Designing a minibinder against a Thermoprotei glycosyl transferase domain

This site asks one binder to satisfy two kinds of chemistry. One target helix offers mostly greasy valine and leucine side chains, while another sets methionine and leucine between an aspartate and a lysine. A partner must cover nonpolar surface without stranding charges away from water. The target is a glycosyl transferase family 28 C-terminal domain-containing protein from Thermoprotei, and the binder is a helical protein of 66 residues. All structures here are computed, and whether binding rises or falls is a prediction that no experiment has checked.

Target sequence: MVGPVYEKAEHKPYKGGYVLFTMGTYGYKELFDQVVKLGLEKAVVQTGKVDPEPYRKARPGWVFFDFDPDIGKWIAGADVVVTHPGVTALSAALAYGKPVVIVHNPRWALAGTREDARMLAEKLNGVFLEEMDPPGIMSAIREAESRPPPRYPDGAENIAKLILSYAQEH

Starting binder: MREQLDYMLGQGEKMARRFGSDPEFRRDFEEFRRAHREAIETGSREAFSKVLDLFIKLVEDASRLQ

A model of the two together, with the target as the first chain:
């Protein structure tokens, strides 16, 4: 099981080069409707309770899942993590050292405020998603890639590299 | 909010088991624990923000001490 900061990761990172989109187990349909329009070759989308079938048809080469208890493998392999405020955002930025884009979902009862989401993005040196259209989403992703998260223990980064090299040896 | 606070406390305690003998880390961890208690008690945005700042500082301390 992949955990934050001090757990030894036994997980194999999924092949890199993708953006991970996760809005928790409830999902955020309005975001995903825009995400499938992006010019990304590779993406992994946790749709949660949102029906993934329209998105699978639109993007048959992307990965869609509702829930994976081992989401840490998807985080470890991601170039950027697009997610809502929460533990996934904290762990992606602070344990895995991944650039983050933070999305406020006003339809989620536990979301907090838009200002709370903006504050979290700032503290994680990530990007708050201002415009939820395809150009806005792509701009946020590219900006996040240029902004390293707060430094995390070398062990977390070394564990990710170790997992990748281990997976390739056989 | 509460899940994030629980996560940060758990990770902070793991760091403290490894680095708690370092005086600077110990001082920062005690400040973090006080802030965490306040955030649990009040539920305020300001208290949460302080916990997050202090947690990030612990992560930086741990990185330095490795």
């Amino acid at each position: 099981m992949v955990g934050p900061v001090y757990e030894k990761a036994e997980h194999k990172p999924y092949k890199g080069g993708y953006v991970l989109f996760t809005m928790g187990t409830y999902g955020y349909k309005e975001l995903f409707d825009q995400v499938v329009k992006l010019g990304l070759e590779k993406a992994v989308v946790q749709t949660g309770k949102v029906d993934p079938e329209p998105y699978r048809k639109a993007r048959p080469g992307w990965v869609f899942f509702d829930f994976d208890p081992d989401i840490g493998k998807w985080i470890a392999g991601a170039d950027v993590v697009v997610t809502h405020p929460g533990v996934t955002a904290l762990s992606a930025a602070l344990a895995y050292g991944k650039p983050v884009v933070i999305v406020h979902n006003p339809r989620w009862a536990l979301a907090g405020t838009r200002e709370d989401a903006r504050m979290l993005a700032e503290k994680l040196n990530g990007v708050f998603l201002e415009e939820m259209d395809p150009p806005g989403i792509m701009s946020a992703i590219r900006e996040a890639e240029s902004r390293p998260p707060p430094r995390y223990p070398d062990g977390a980064e070394n564990i990710a590299k170790l997992i990748l090299s281990y997976a390739q040896e056989h | 909010m509460r899940e994030q606070l629980d996560y940060m406390l758990g990770q902070g305690e793991k760091m403290a088991r490894r680095f708690g003998s370092d005086p600077e880390f110990r001082r920062d961890f005690e400040e973090f624990r006080r802030a965490h208690r306040e955030a649990i008690e009040t539920g305020s945005r300001e208290a949460f923000s302080k916990v997050l700042d202090l947690f990030i500082k612990l992560v930086e301390d741990a990185s330095r001490l490795q």

At the start, Q4, Y7 and M8 on the binder's first helix lie against the target's stretch from G86 to S91. Its third helix reaches the target's L94, D116, M119 and K123. Mutations always refer to the binder. Each mutant is built on the reference, the best design so far, and is carried forward only if it ranks higher.

The predicted grip of the E3R+F55R mutant loosens sharply, and no reliable bound structure emerges. In the reference, E3 only grazes target V87, while F55 rests on target L94. A charged arginine may sit poorly beside that leucine, but the two mutations cannot be judged separately.

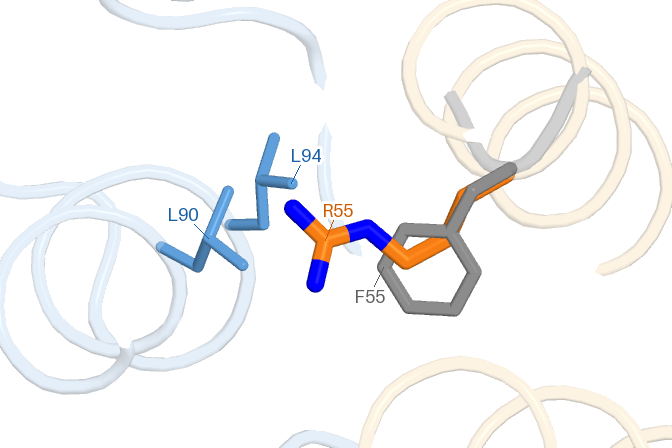
F55R is laid onto the reference pose near target L90 and L94, with the old side chain gray, the new one orange and target residues blue. Dashes in these pictures mark polar contacts in a single prediction; the text goes by what most predictions agree on, which may be fewer bonds.

Q4Y+D53Q produces much looser predicted binding than the reference, with no dependable pose. Q4 lies against target G86 and L90, where a rigid ring might not fit. D53 forms a salt bridge with target K123, which neutral glutamine cannot keep. Either change could be responsible.

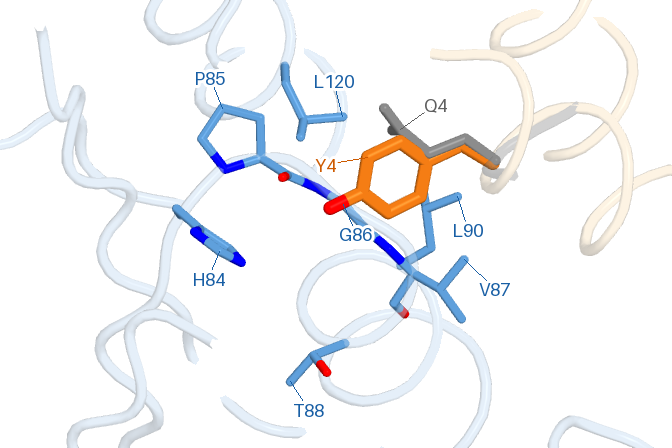
Q4Y is overlaid on the reference pose among target G86, V87 and L90.

When you put S49E into the binder, predicted affinity falls steeply and the docking becomes uncertain. S49 touches target M119 and hydrogen bonds to target K123. Glutamate looks like a natural partner for lysine, but it is longer than serine and would bring a second negative charge beside the binder's D53. The position probably suits a small polar group better.

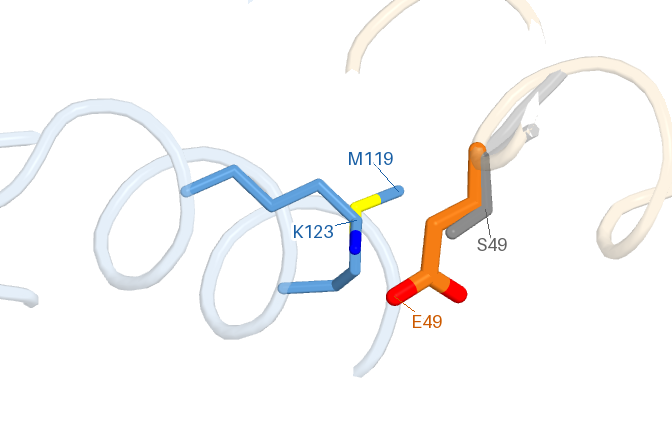
S49E is shown on the reference pose beside target M119 and K123.

Against the reference, Q11F+V59Y loses heavily on predicted affinity. Q11 only brushes target V5 and Y6, and V59 is at the fringe of target L94 and R151. Aromatic rings could in principle fill such gaps, but the mutant has no trustworthy pose, and these faint contacts do not explain the loss.

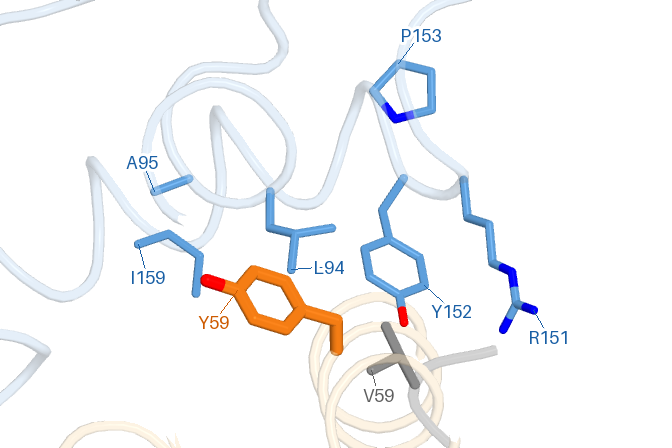
V59Y is seen with target L94, R151 and Y152.

The affinity of E3K+R45T is estimated to be far below that of the reference, and its placement is unresolved. E3 is marginal at target V87, whereas R45 lies against target D116 and pairs with its charge. Threonine is short and neutral, so a lost salt bridge is a plausible cause, although E3K may contribute.

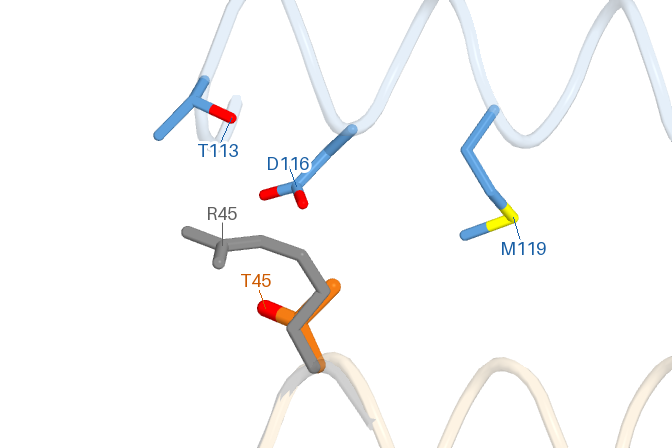
R45T is overlaid on the reference pose near target T113, D116 and M119.

Q11M+R18F+D53A shifts predicted binding very unfavorably, leaving no credible complex. In the reference, Q11 hardly reaches the target and R18 has no lasting contact. The clearest chemical cost is at D53, since alanine offers target K123 no countercharge, though the other mutations may share the blame.

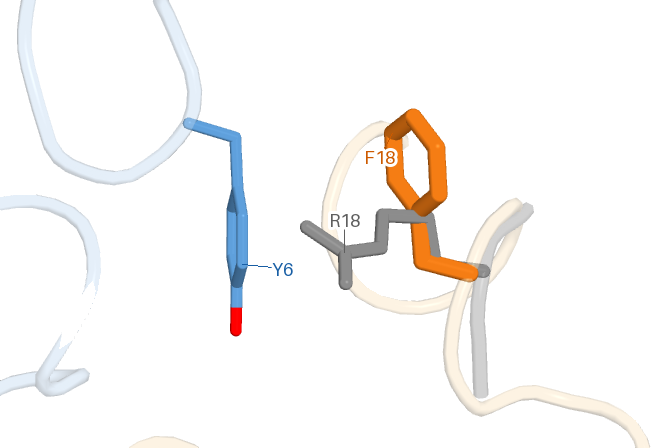
R18F is shown on the reference pose with target Y6.

The modelled grip of the D53W mutant weakens greatly, and it finds no settled pose. Here the change at 53 stands alone. An aspartate paired with target K123 gives way to a bulky, neutral indole, so the loss can be assigned to this position, though charge and size remain entangled.

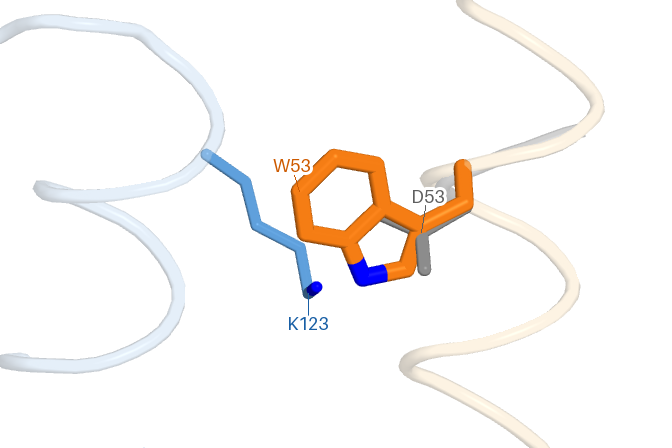
D53W is laid onto the reference pose next to target K123.

E3F+F19Y+D53E gives far looser computed binding than the reference, again without a reliable pose. E3 skims target V87, and F19 makes no steady contact. Glutamate at 53 keeps the charge that pairs with target K123 but adds a methylene. The salt bridge may depend on aspartate's exact reach, although the accompanying mutations leave that open.

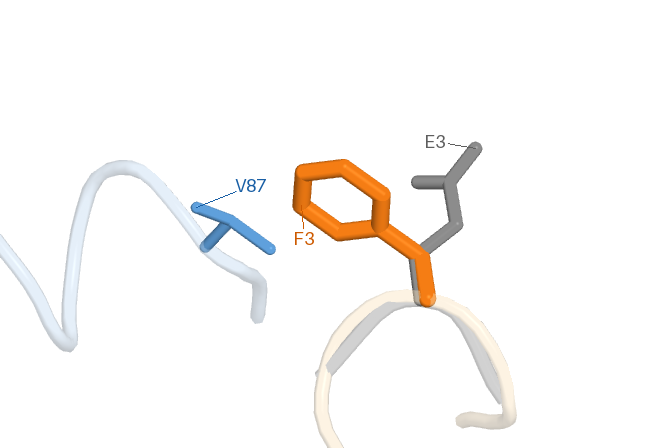
E3F is overlaid on the reference pose beside target V87.

With Y7M+M15W in the binder, expected affinity drops a long way and the binding mode is unclear. Y7 spreads its ring over target V87, L90 and S91, while M15 has no regular partner on the target. Flexible methionine may be a poor substitute for that flat face, but the new tryptophan could also interfere.

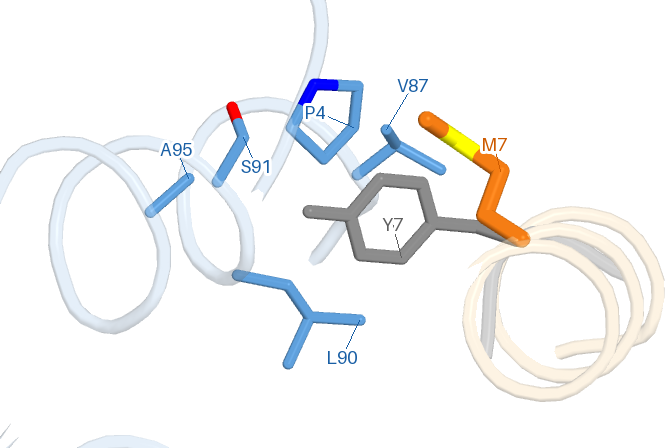
Y7M is shown on the reference pose against target V87, L90 and S91.

Against the reference, Q4M wins on predicted affinity. M4 keeps glutamine's contacts with target G86 and L90 and adds target V87. Methionine has a similar length without the polar amide, which probably suits this greasy patch. The binder also shifts, bringing its V59 against target R151. Q4M becomes the reference.

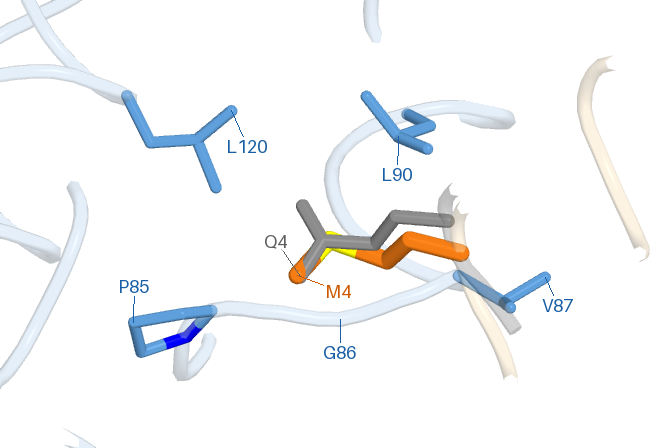
Q4M is seen among target P85, G86, V87 and L90.

The affinity of Y7S+R45K+L52V is estimated to be much lower than that of the reference. S7 gives up the tyrosine's packing and only grazes target V87 and Y166. K45 keeps a positive charge but loses the salt bridge to target D116, while V52 still meets target K123 as leucine does. The binder moves, and new contacts with target L120 and Y152 apparently cannot make up for the losses.

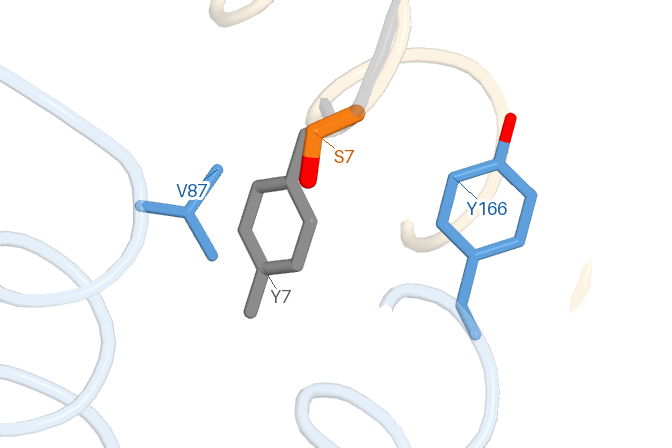
Y7S is shown near target V87 and Y166, with the old binder laid onto the new pose.

Q11I leaves predicted binding about where it was. In the present reference, Q11 touches and hydrogen bonds to target Y6, whereas I11 rests on target Y166 in a shifted pose. Binder E3 gains target V87, and binder K14 gains target Y166 and a salt bridge to target E169, but V59 leaves target R151. The exchange seems to balance, and the reference stays.

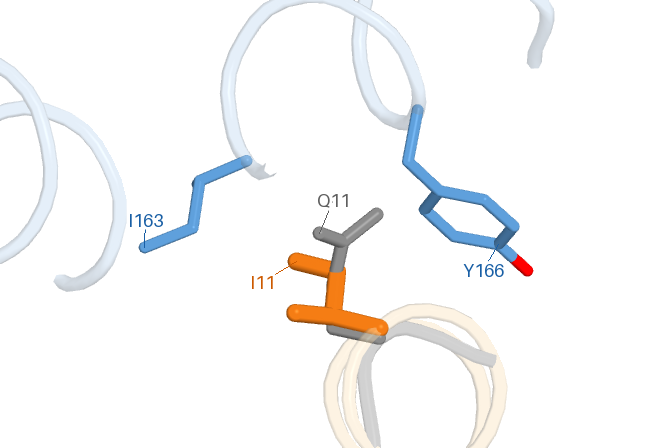
Q11I appears with target I163 and Y166, the old binder overlaid on the new pose.

The predicted grip of Y7W+F55L+V59R tightens. W7 keeps the tyrosine's hold on target V87, L90 and S91 and extends to L94. As the pose shifts, L55 scarcely meets that leucine, unlike F55, and binder I56 loses it. R59 goes beyond valine's simple contact with target R151: it hydrogen bonds to the backbone of target L94 and R151 and lies along L94 and Y152. The larger ring and the long hydrogen bond donor are both plausible contributors, though neither is tested alone. All three mutations enter the reference.

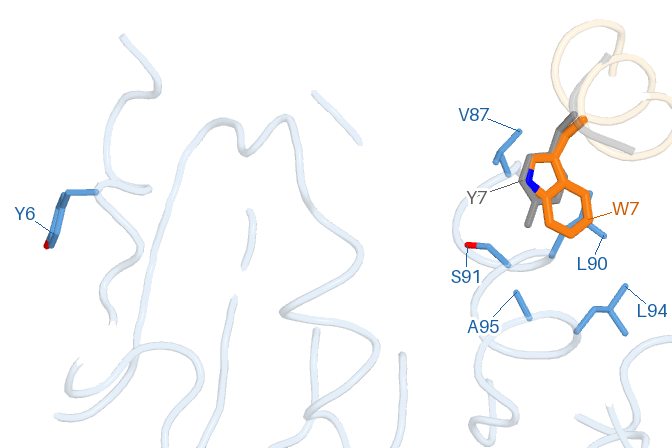
Y7W is seen against target V87, L90, S91 and L94.

Q11Y+L55S produces tighter predicted binding than the reference. Q11 by now has no steady contact, whereas Y11 both covers target L94 and hydrogen bonds to its backbone, as a ring bearing a hydroxyl can. S55 gives up the leucine's faint touch on L94. The pose adjusts, with M4 leaving target V87 and R45 leaving target M119. The contacts point toward Y11, but serine might help by making room. Both mutations are kept.

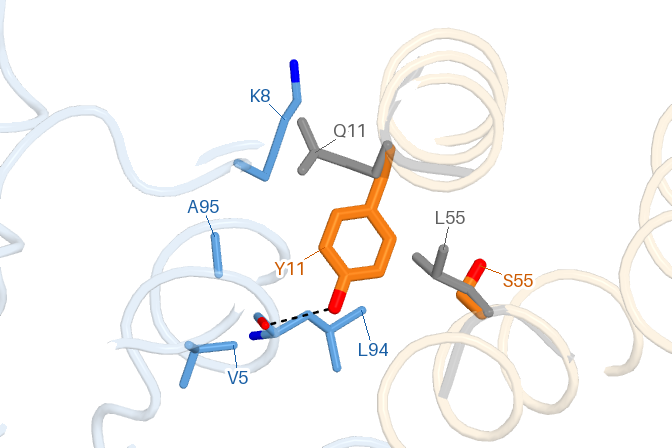
Q11Y and L55S are shown near target L94 and A95, with the old binder laid onto the new pose.

When you add G10I, predicted affinity falls. G10 has no steady contact, and isoleucine reaches target I163. The binder shifts so that its Q66 meets target P153 while its M8 comes off target L90. The new contacts at the edge seem to cost packing at the center, and the reference stands.

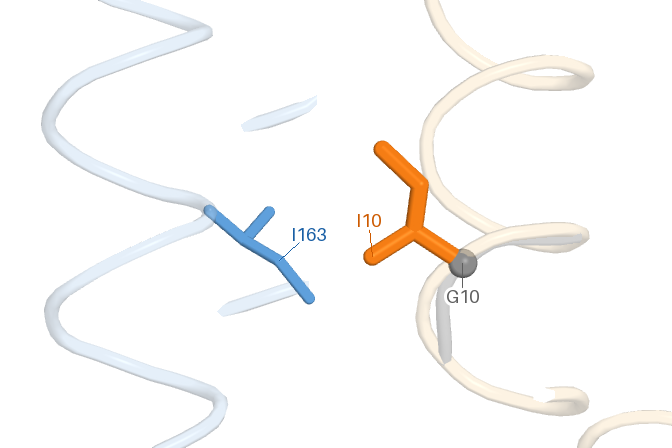
G10I appears beside target I163, with the old binder overlaid on the new pose.

Against the reference, W7M+R59Q+E60D loses badly on predicted affinity and has no convincing pose. It removes the indole spanning target V87, L90, S91 and L94 and shortens the side chain that hydrogen bonds to the L94 backbone. E60 has no lasting contact. The first two changes are the likelier causes, though neither is isolated.

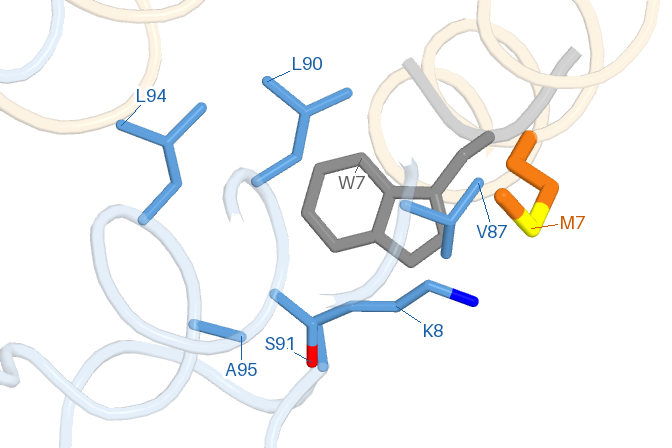
W7M is laid onto the reference pose against target V87, L90, S91 and L94.

The best design overall is therefore the Q11Y+L55S mutant, which differs from the start by Q4M+Y7W+Q11Y+F55S+V59R. It is predicted to bind far better than the starting design, and its interface is modelled with confidence.

Final binder: MREMLDWMLGYGEKMARRFGSDPEFRRDFEEFRRAHREAIETGSREAFSKVLDLSIKLREDASRLQ

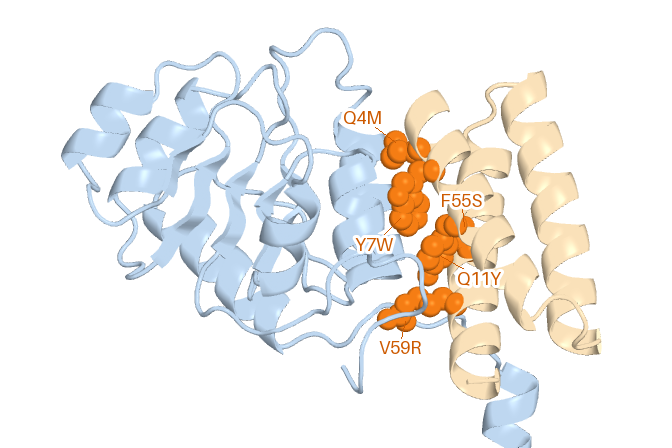
The final complex shows the target in pale blue, the binder in pale orange and the side chains that differ from the start as orange spheres.

The predictions favor nonpolar cover for the target's surface from P85 to L94: flexible methionine at binder position 4, a broad aromatic ring at 7, and M8 and I56 against target L90 and L94 respectively. They also favor side chains able to hydrogen bond to the backbone of target L94, here Y11 and R59. In that setting, position 55 can be as small as serine.

On the charged side, the predictions favor keeping R45 for target D116, F48 for target M119, and small S49, nonpolar L52 and acidic D53 around target K123. Every mutant altering 45, 49 or 53 fares much worse, even with the charge preserved, although only S49E and D53W are tested alone. The models also argue against giving up the ring at 7, which happens only in losing combinations, and against isoleucine at 10, where an added contact comes with weaker predicted binding.